Reading a Helical Binder Against the Molybdopterin Synthase Sulfur Carrier Subunit

The surface to be covered is a patch of strands and loops on a small protein. A tryptophan and several valines give it an oily character, a few arginines and lysines add positive charge around them, and a glycine-rich loop exposes backbone that a binder can hydrogen-bond. The protein is the molybdopterin synthase sulfur carrier subunit from an unclassified euryarchaeon, a member of the family that supplies sulfur for building the molybdenum cofactor.

The target sequence, numbered from its first residue: MRVTVRLMGPYKRAAGIDGDVALDVREPTLGGVLEALAERFPEAGRKLRRSRGKIDPAVWVVLNDAVLRGATPAHAVKDGDRIAFVPIVGGGLR

The binder is a 78-residue minibinder made of three helices. Its starting sequence: SKKERKEMRVRLIETSKPVKYILAKEASEEKKKKLKPLFAVLDKLIKKLEDEDDEDKIDNLVSQAVRILIKIYDILDN

A model of the two together, with the target as the first chain:
């Protein structure tokens, strides 16, 4: 399945992209999206993930214009979804 | 709930602090002019969130605030 991802700030710089990126995702979850990101943009994927498969709590995940309050890798996504990763800047200022 | 509202407010404040620091220290005068009204809107939304108990209204206020953060990052990234 295919999704569109928007990266911002340190994630955008790590990926080196100017706009949104389309990804082919195998597992239909946020975990699958992060895996596809890490395959294509290793540094951006590393910054977005914490150990134990958790998403970095220093990021807002926006799915189809809805902010996910408790974004987990198991959260379902579907074909054509739009995901934005909006950083909490404290985590990106290292 | 009150706890959830406080947590969301804290996250929004934590997000805005380092961006305001970058504005004060590194942003060009052109970027500062564009960013000031966006931070004013963000501060207003965070303040409204402090007094709000309705879950649907809380979700709406948070969504508005995150959209403002996206605009701020668009300016900072360009």
């Amino acid at each position: 399945m295919r999704v569109t991802v928007r990266l911002m700030g340190p994630y955008k710089r790590a990926a080196g992209i100017d706009g949104d990126v389309a990804l082919d995702v195998r597992e239909p979850t946020l975990g699958g999206v992060l895996e596809a990101l890490a395959e294509r943009f290793p540094e951006a994927g590393r910054k977005l993930r914490r150990s134990r498969g958790k998403i970095d709590p220093a990021v807002w995940v926006v799915l189809n214009d809805a902010v996910l309050r408790g974004a987990t890798p198991a959260h379902a996504v579907k074909d054509g979804d739009r995901i934005a990763f909006v950083p909490i800047v404290g985590g990106g200022l290292r | 709930s009150k706890k959830e509202r406080k947590e969301m407010r804290v996250r929004l404040i934590e997000t805005s602090k380092p961006v305001k620091y970058i504005l004060a220290k590194e942003a060009s005068e052109e970027k500062k002019k564009k960013l000031k009204p966006l931070f004013a809107v963000l501060d207003k939304l965070i303040k409204k969130l402090e007094d709000e108990d309705d879950e649907d209204k809380i979700d709406n206020l948070v969504s508005q605030a995150v959209r403002i953060l996206i605009k701020i990052y668009d300016i900072l990234d360009n």

Everything below, structures and outcomes alike, is computed: these are predictions of binding taken from a model's own assessment of the interface, not laboratory measurements.

In the starting model, helices 1 and 3 of the binder face the target. From helix 1, binder Met8, Arg11 and Leu12 gather around target Trp60, binder Glu4 forms a salt bridge with target Arg69, and binder Pro18 and Val19 reach target Val89. From helix 3, binder Val62 and Val66 also meet Trp60, while binder Ile70 and Tyr73 lie against target Met8 and Val86. Each variant below is compared with the running best, which at first is this starting design.

1. The first variant is P18F, on helix 1. Binder Pro18 touches target Val89 and Gly90. With phenylalanine there, the modelled interface improves by a large margin, and P18F joins the running best. Phe18 rests on target Val89 alone, while the side chain of binder Arg11 now hydrogen-bonds the backbone of target Ile88 and Val89 and gives up its bond to Val59. A likely reason is that a large aromatic side chain offers more oily surface to Val89 than proline does.

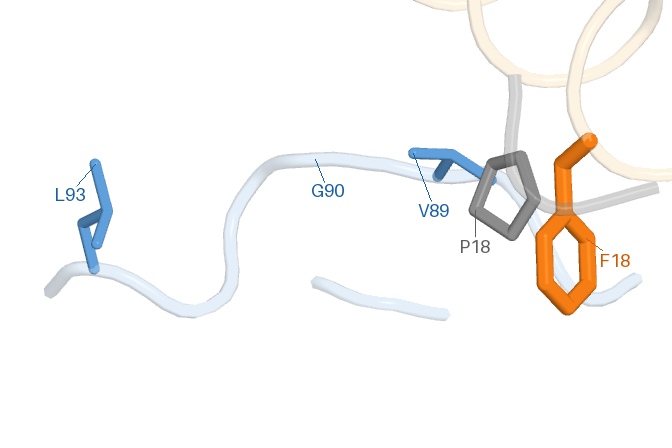
P18F in close-up, with the old side chain in gray, the new one in orange and target residues Val89, Gly90 and Leu93 in blue. These views use one predicted model apiece and draw its polar contacts as dashes; the text counts only contacts that most of the models share.

2. Next comes I70T, on helix 3, where binder Ile70 sits against target Met8 and Val86. This variant is a far poorer predicted binder, so isoleucine stays. Thr70 still meets Met8 but loses Val86, and a hydrogen bond from binder Arg67 to the backbone of target Asp65 disappears as well. Threonine is smaller and more polar than isoleucine, which probably suits this oily pocket less.

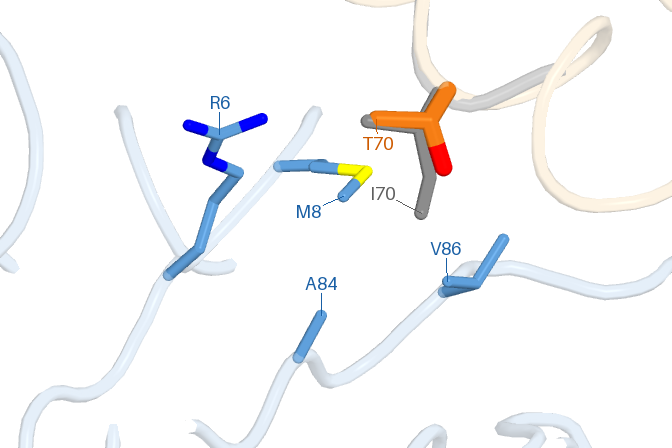
I70T in close-up, with target residues Arg6, Met8, Ala84 and Val86.

3. The variant E14I returns to helix 1, where binder Glu14 lies against target Val89. It falls far behind the running best in the prediction and is set aside. Ile14 keeps the contact with Val89, so the differences lie elsewhere: binder Arg11 loses its hydrogen bonds to the backbone of target Ile88 and Val89, and binder Glu55 loses a salt bridge with target Arg69. One reading is that this position favors a polar side chain over an oily one, even with a valine close by.

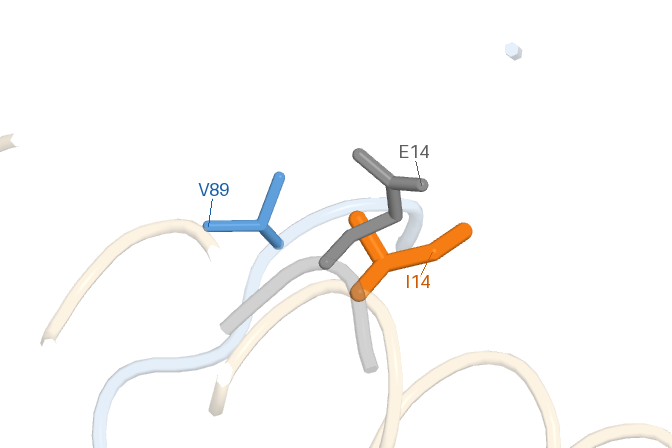
E14I in close-up, with target residue Val89.

4. Y73A changes a tyrosine near the end of helix 3. Binder Tyr73 covers target Met8, Val86 and Pro87, and its side chain hydrogen-bonds the backbone of Pro87. Predicted affinity decreases sharply, and the tyrosine is retained. The model no longer places residue 73 with any certainty. Alanine has neither the aromatic ring nor the hydroxyl, so both the broad contact and the hydrogen bond are probably missed.

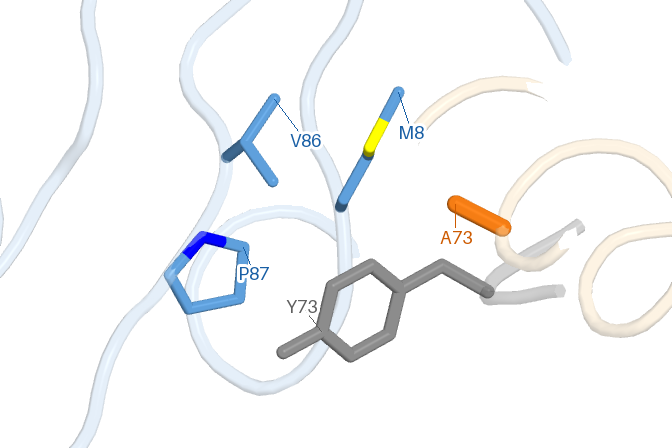
Y73A in close-up, with target residues Met8, Val86 and Pro87.

5. E14M puts a longer, flexible oily side chain at position 14, where binder Glu14 touches target Val89. The modelled interface deteriorates greatly, and the running best does not change. Met14 reaches both Val89 and Gly90 of the target, yet binder Arg11 again loses its bonds to the backbone of Ile88 and Val89, along with its contact with Gly90. As with isoleucine, the added oily contact does not seem to make up for losing a polar side chain here.

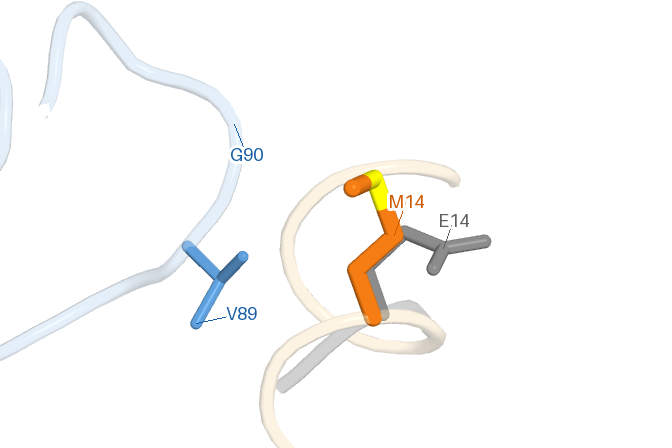
E14M in close-up, with target residues Val89 and Gly90.

6. R11L tests the arginine itself, in the middle of the helix 1 face. The side chain of binder Arg11 hydrogen-bonds the backbone of target Pro57, Ile88 and Val89, and it also lies along Trp60, Ile88 and Gly90. The leucine variant is a much poorer predicted binder and is not carried forward. Leu11 keeps those three neighbors and adds Gly91, but every one of the hydrogen bonds is gone. Since leucine's side chain cannot form them, their loss is the likely cause.

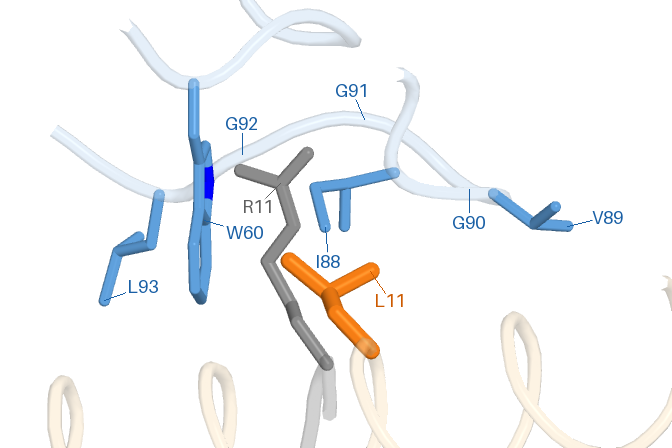
R11L in close-up, with target residues from Trp60 through the Ile88 to Leu93 stretch.

7. V62Q lies on helix 3, where binder Val62 now rests on target Val67. The prediction shows a large loss, and valine remains. Gln62 gains a hydrogen bond to target Arg69 but gives up Val67. Around it, the Glu55 salt bridge with Arg69 and the contact between binder Val66 and target Val86 are also lost. A polar amide is probably a poor exchange for an oily side chain beside a valine.

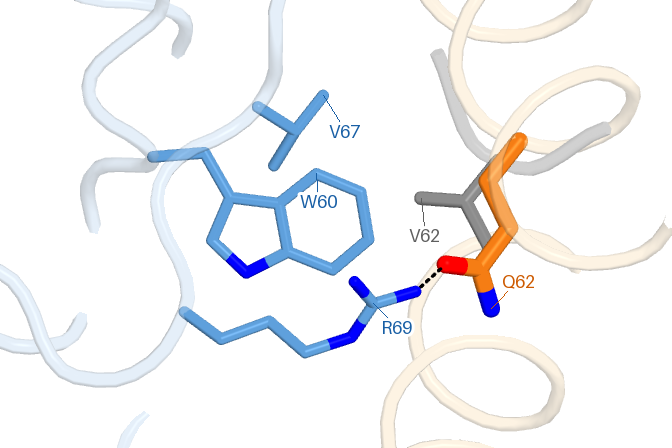
V62Q in close-up, with target residues Trp60, Val67 and Arg69.

8. I58V+S63N makes two changes on helix 3. Binder Ile58 is only marginally near target Arg69, while the side chain of binder Ser63 hydrogen-bonds the backbone of target Val67. The pair comes out plainly ahead in the prediction, and both changes enter the running best. Val58 is as marginal as before; Asn63 keeps the bond to Val67 and adds contact with Ala66. Asparagine's greater size may help, but neither change was modelled alone, so the gain belongs to the pair.

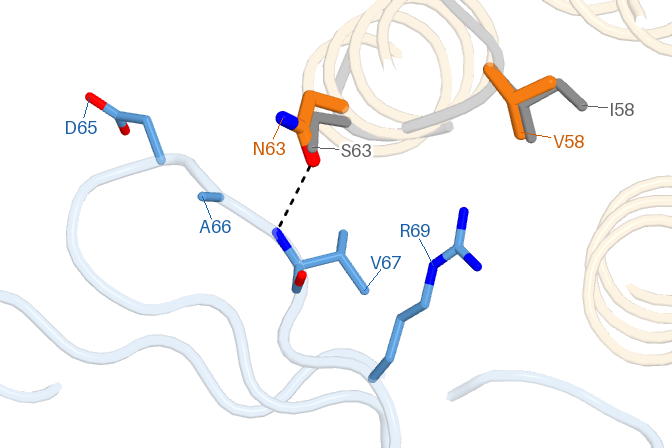
S63N and I58V in close-up, with target residues Asp65, Ala66, Val67 and Arg69.

9. Y73D places a negative charge where binder Tyr73 covers target Met8, Val86 and Pro87 and bonds to the backbone of Pro87. The variant falls far behind, and the running best stands. Asp73 forms a salt bridge with target Lys12 and still touches Met8, but Val86, Pro87 and the backbone bond are lost. The new charge pairing apparently does not replace what the aromatic ring provides.

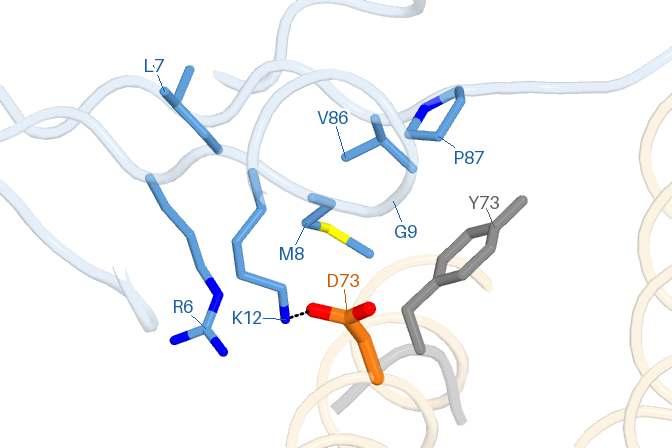
Y73D in close-up, with target residues including Met8, Lys12, Val86 and Pro87.

10. T15S+Y73D combines that aspartate with a change on helix 1. Binder Thr15 touches target Val89 and its side chain hydrogen-bonds the backbone there; Tyr73 has the contacts already described. Predicted affinity again decreases by a large amount, and neither change is kept. Ser15 preserves both of threonine's interactions, and Asp73 again pairs with Lys12 at the expense of Val86 and Pro87. Y73D alone gave a similarly large loss, so the effect of T15S cannot be read from this pair.

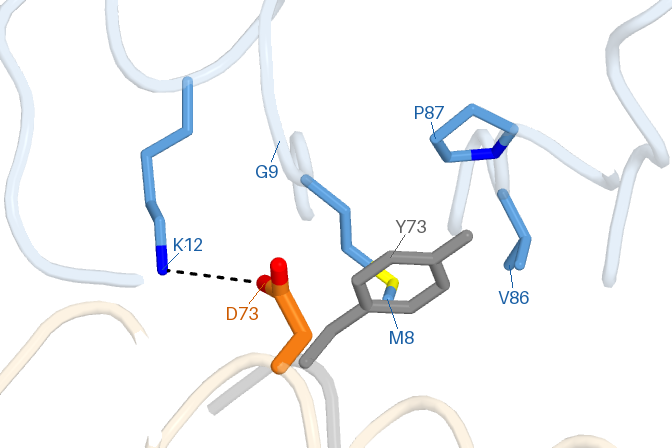
The Y73D change of this double variant in close-up, with target residues Met8, Gly9, Lys12, Val86 and Pro87.

11. Y73K tries a long, positively charged side chain in place of binder Tyr73 and its contacts with target Met8, Val86 and Pro87. This too is a far poorer predicted binder, and tyrosine stays. The model gives residue 73 no dependable position. Lysine has length but no aromatic ring, which fits the losses seen with alanine and aspartate.

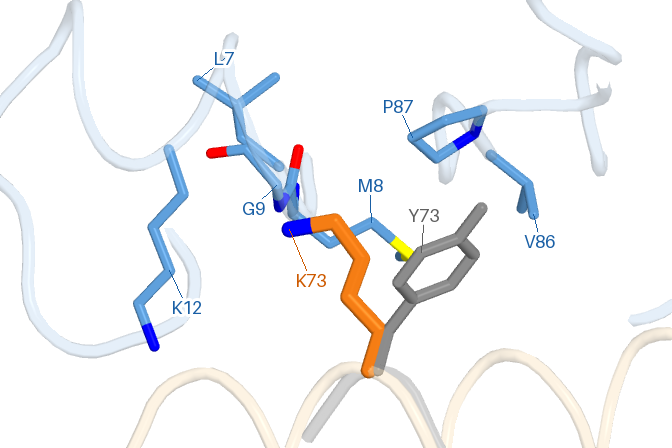
Y73K laid onto the earlier design's pose, with target residues including Met8, Lys12, Val86 and Pro87.

12. L23A lies further along helix 1, where binder Leu23 has no lasting contact with the target. The modelled interface plainly improves, and alanine joins the running best. Ala23 makes no lasting contact either, so the interface contacts offer no explanation for the gain.

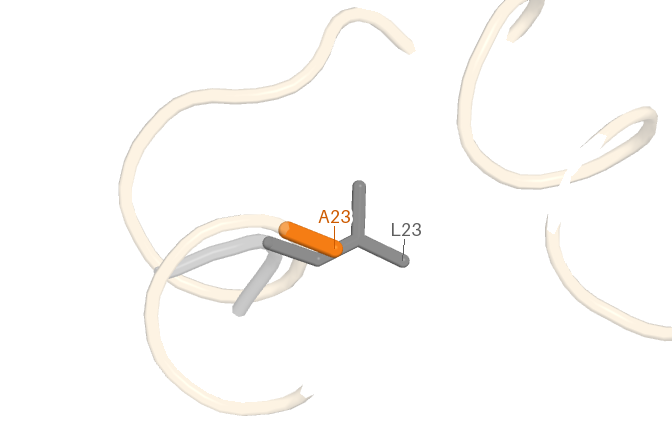
L23A in close-up, with no target residue near enough to be drawn.

13. M8L exchanges one oily side chain for another on helix 1, where binder Met8 touches target Trp60 and Arg69. The variant comes out behind, by a plain rather than a large margin, and methionine is kept. Leu8 holds the same two neighbors, but binder Arg11 trades its bonds to the backbone of Ile88 and Val89 for one to Val59. Leucine's stiffer, branched shape may fit less well here, though the contacts at position 8 do not show it.

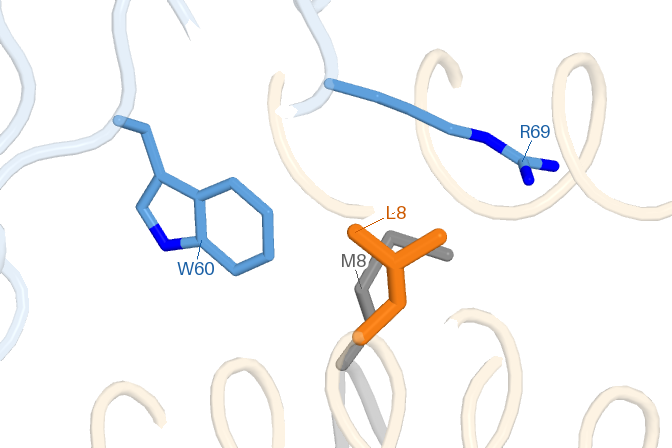
M8L in close-up, with target residues Trp60 and Arg69.

14. D51K reverses a charge on helix 2, at a binder residue with no lasting target contact. The prediction is essentially level with the running best, which is left as it was. Lys51 makes no lasting contact either, in keeping with a position away from the interface.

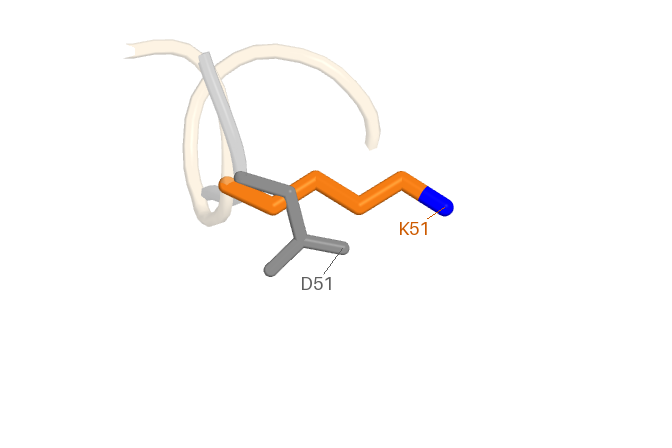
D51K in close-up, with no target residue near enough to be drawn.

15. E14N revisits the position where binder Glu14 rests on target Val89. The outcome is about even, so glutamate stays. Asn14 keeps the contact with Val89. Asparagine is polar but uncharged, which suggests that polarity matters more here than negative charge.

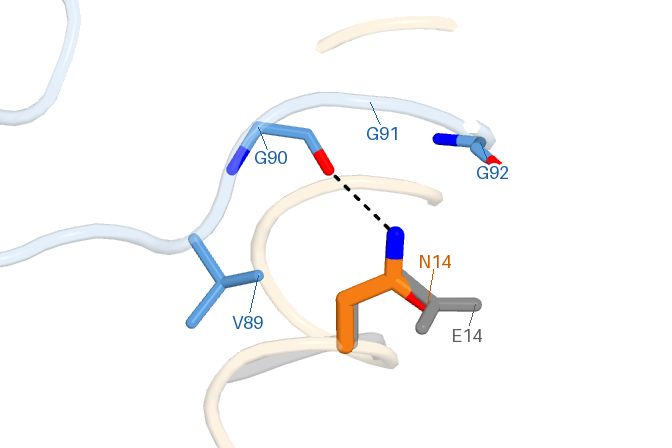
E14N in close-up, with target residues Val89, Gly90, Gly91 and Gly92.

16. E26H changes a helix 1 residue that has no lasting contact with the target. Predicted affinity is practically unchanged, and the running best keeps its glutamate. His26 also stays clear of the target, so little effect would be expected.

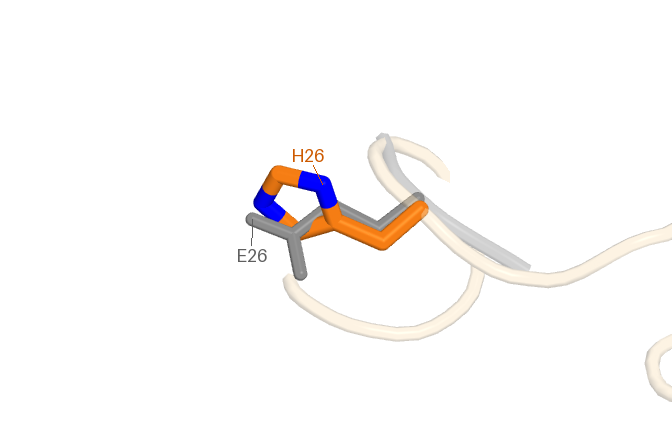
E26H in close-up, with no target residue near enough to be drawn.

17. M8L+E14N joins two changes on helix 1: binder Met8 touches target Trp60 and Arg69, and binder Glu14 touches Val89. The pair is a plain predicted loss and is not adopted. Leu8 keeps both neighbors, while Asn14 drifts from Val89 to the fringe of Ile88. M8L alone also lost ground and E14N alone was about even, so the leucine probably accounts for most of the deficit.

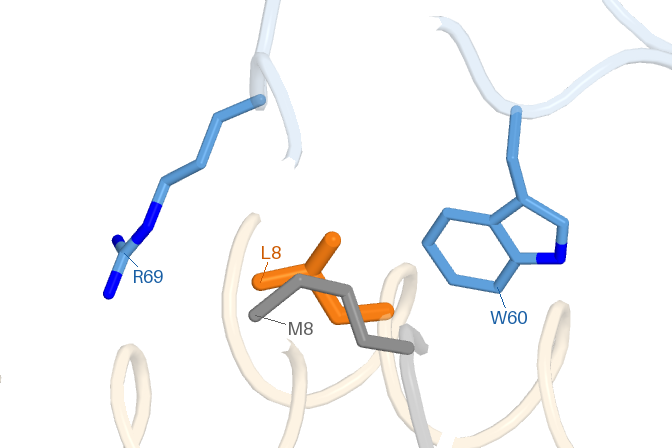
The M8L change of this double variant in close-up, with target residues Trp60 and Arg69.

The overall best is therefore the variant with P18F, I58V, S63N and L23A, a far better predicted binder than the starting design. Its sequence: SKKERKEMRVRLIETSKFVKYIAAKEASEEKKKKLKPLFAVLDKLIKKLEDEDDEDKVDNLVNQAVRILIKIYDILDN

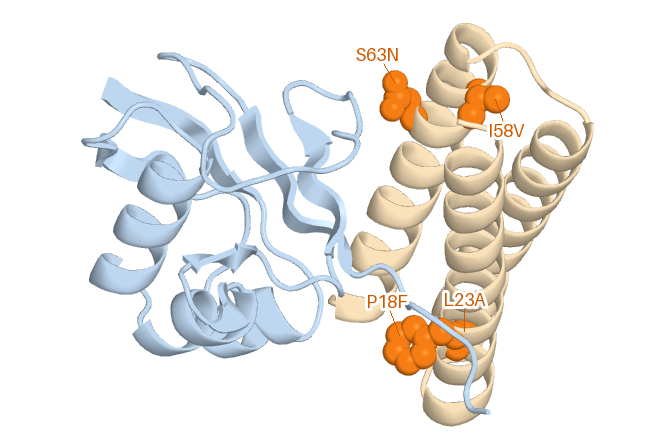
The whole final complex, with the target in pale blue, the binder in pale orange and the side chains that differ from the start as orange spheres.

What this target wants from a binder, as far as the predictions go, is oily and aromatic contact combined with well-placed hydrogen bonds. On helix 3, they favor tyrosine at position 73, over target Met8, Val86 and Pro87; alanine, aspartate and lysine all cost heavily, even when aspartate found Lys12. They also favor oily side chains at 70 and 62, where threonine and glutamine did badly.

On helix 1, the predictions favor arginine at 11, able to bond the exposed backbone around Ile88 and Val89, and phenylalanine rather than proline at 18. Methionine does better than leucine at 8, beside Trp60. Position 14 seems to want a polar side chain: glutamate and asparagine score alike, whereas isoleucine and methionine lose much, despite touching Val89.

Other lessons are less certain. Asparagine at 63 looks promising beside Ala66 and Val67, but it arrived together with I58V. Alanine at 23 helps for reasons the contacts do not reveal, while positions 26 and 51 tolerate the changes tried. The salt bridges from binder Glu4, Glu55 and Asp59 to target Arg69 are present in the final model, but none of those residues was itself changed, so their worth remains open. Above all, the predictions advise against trading an oily contact for a new polar one at 62 or 73, and against assuming that more oily surface always helps, as position 14 shows.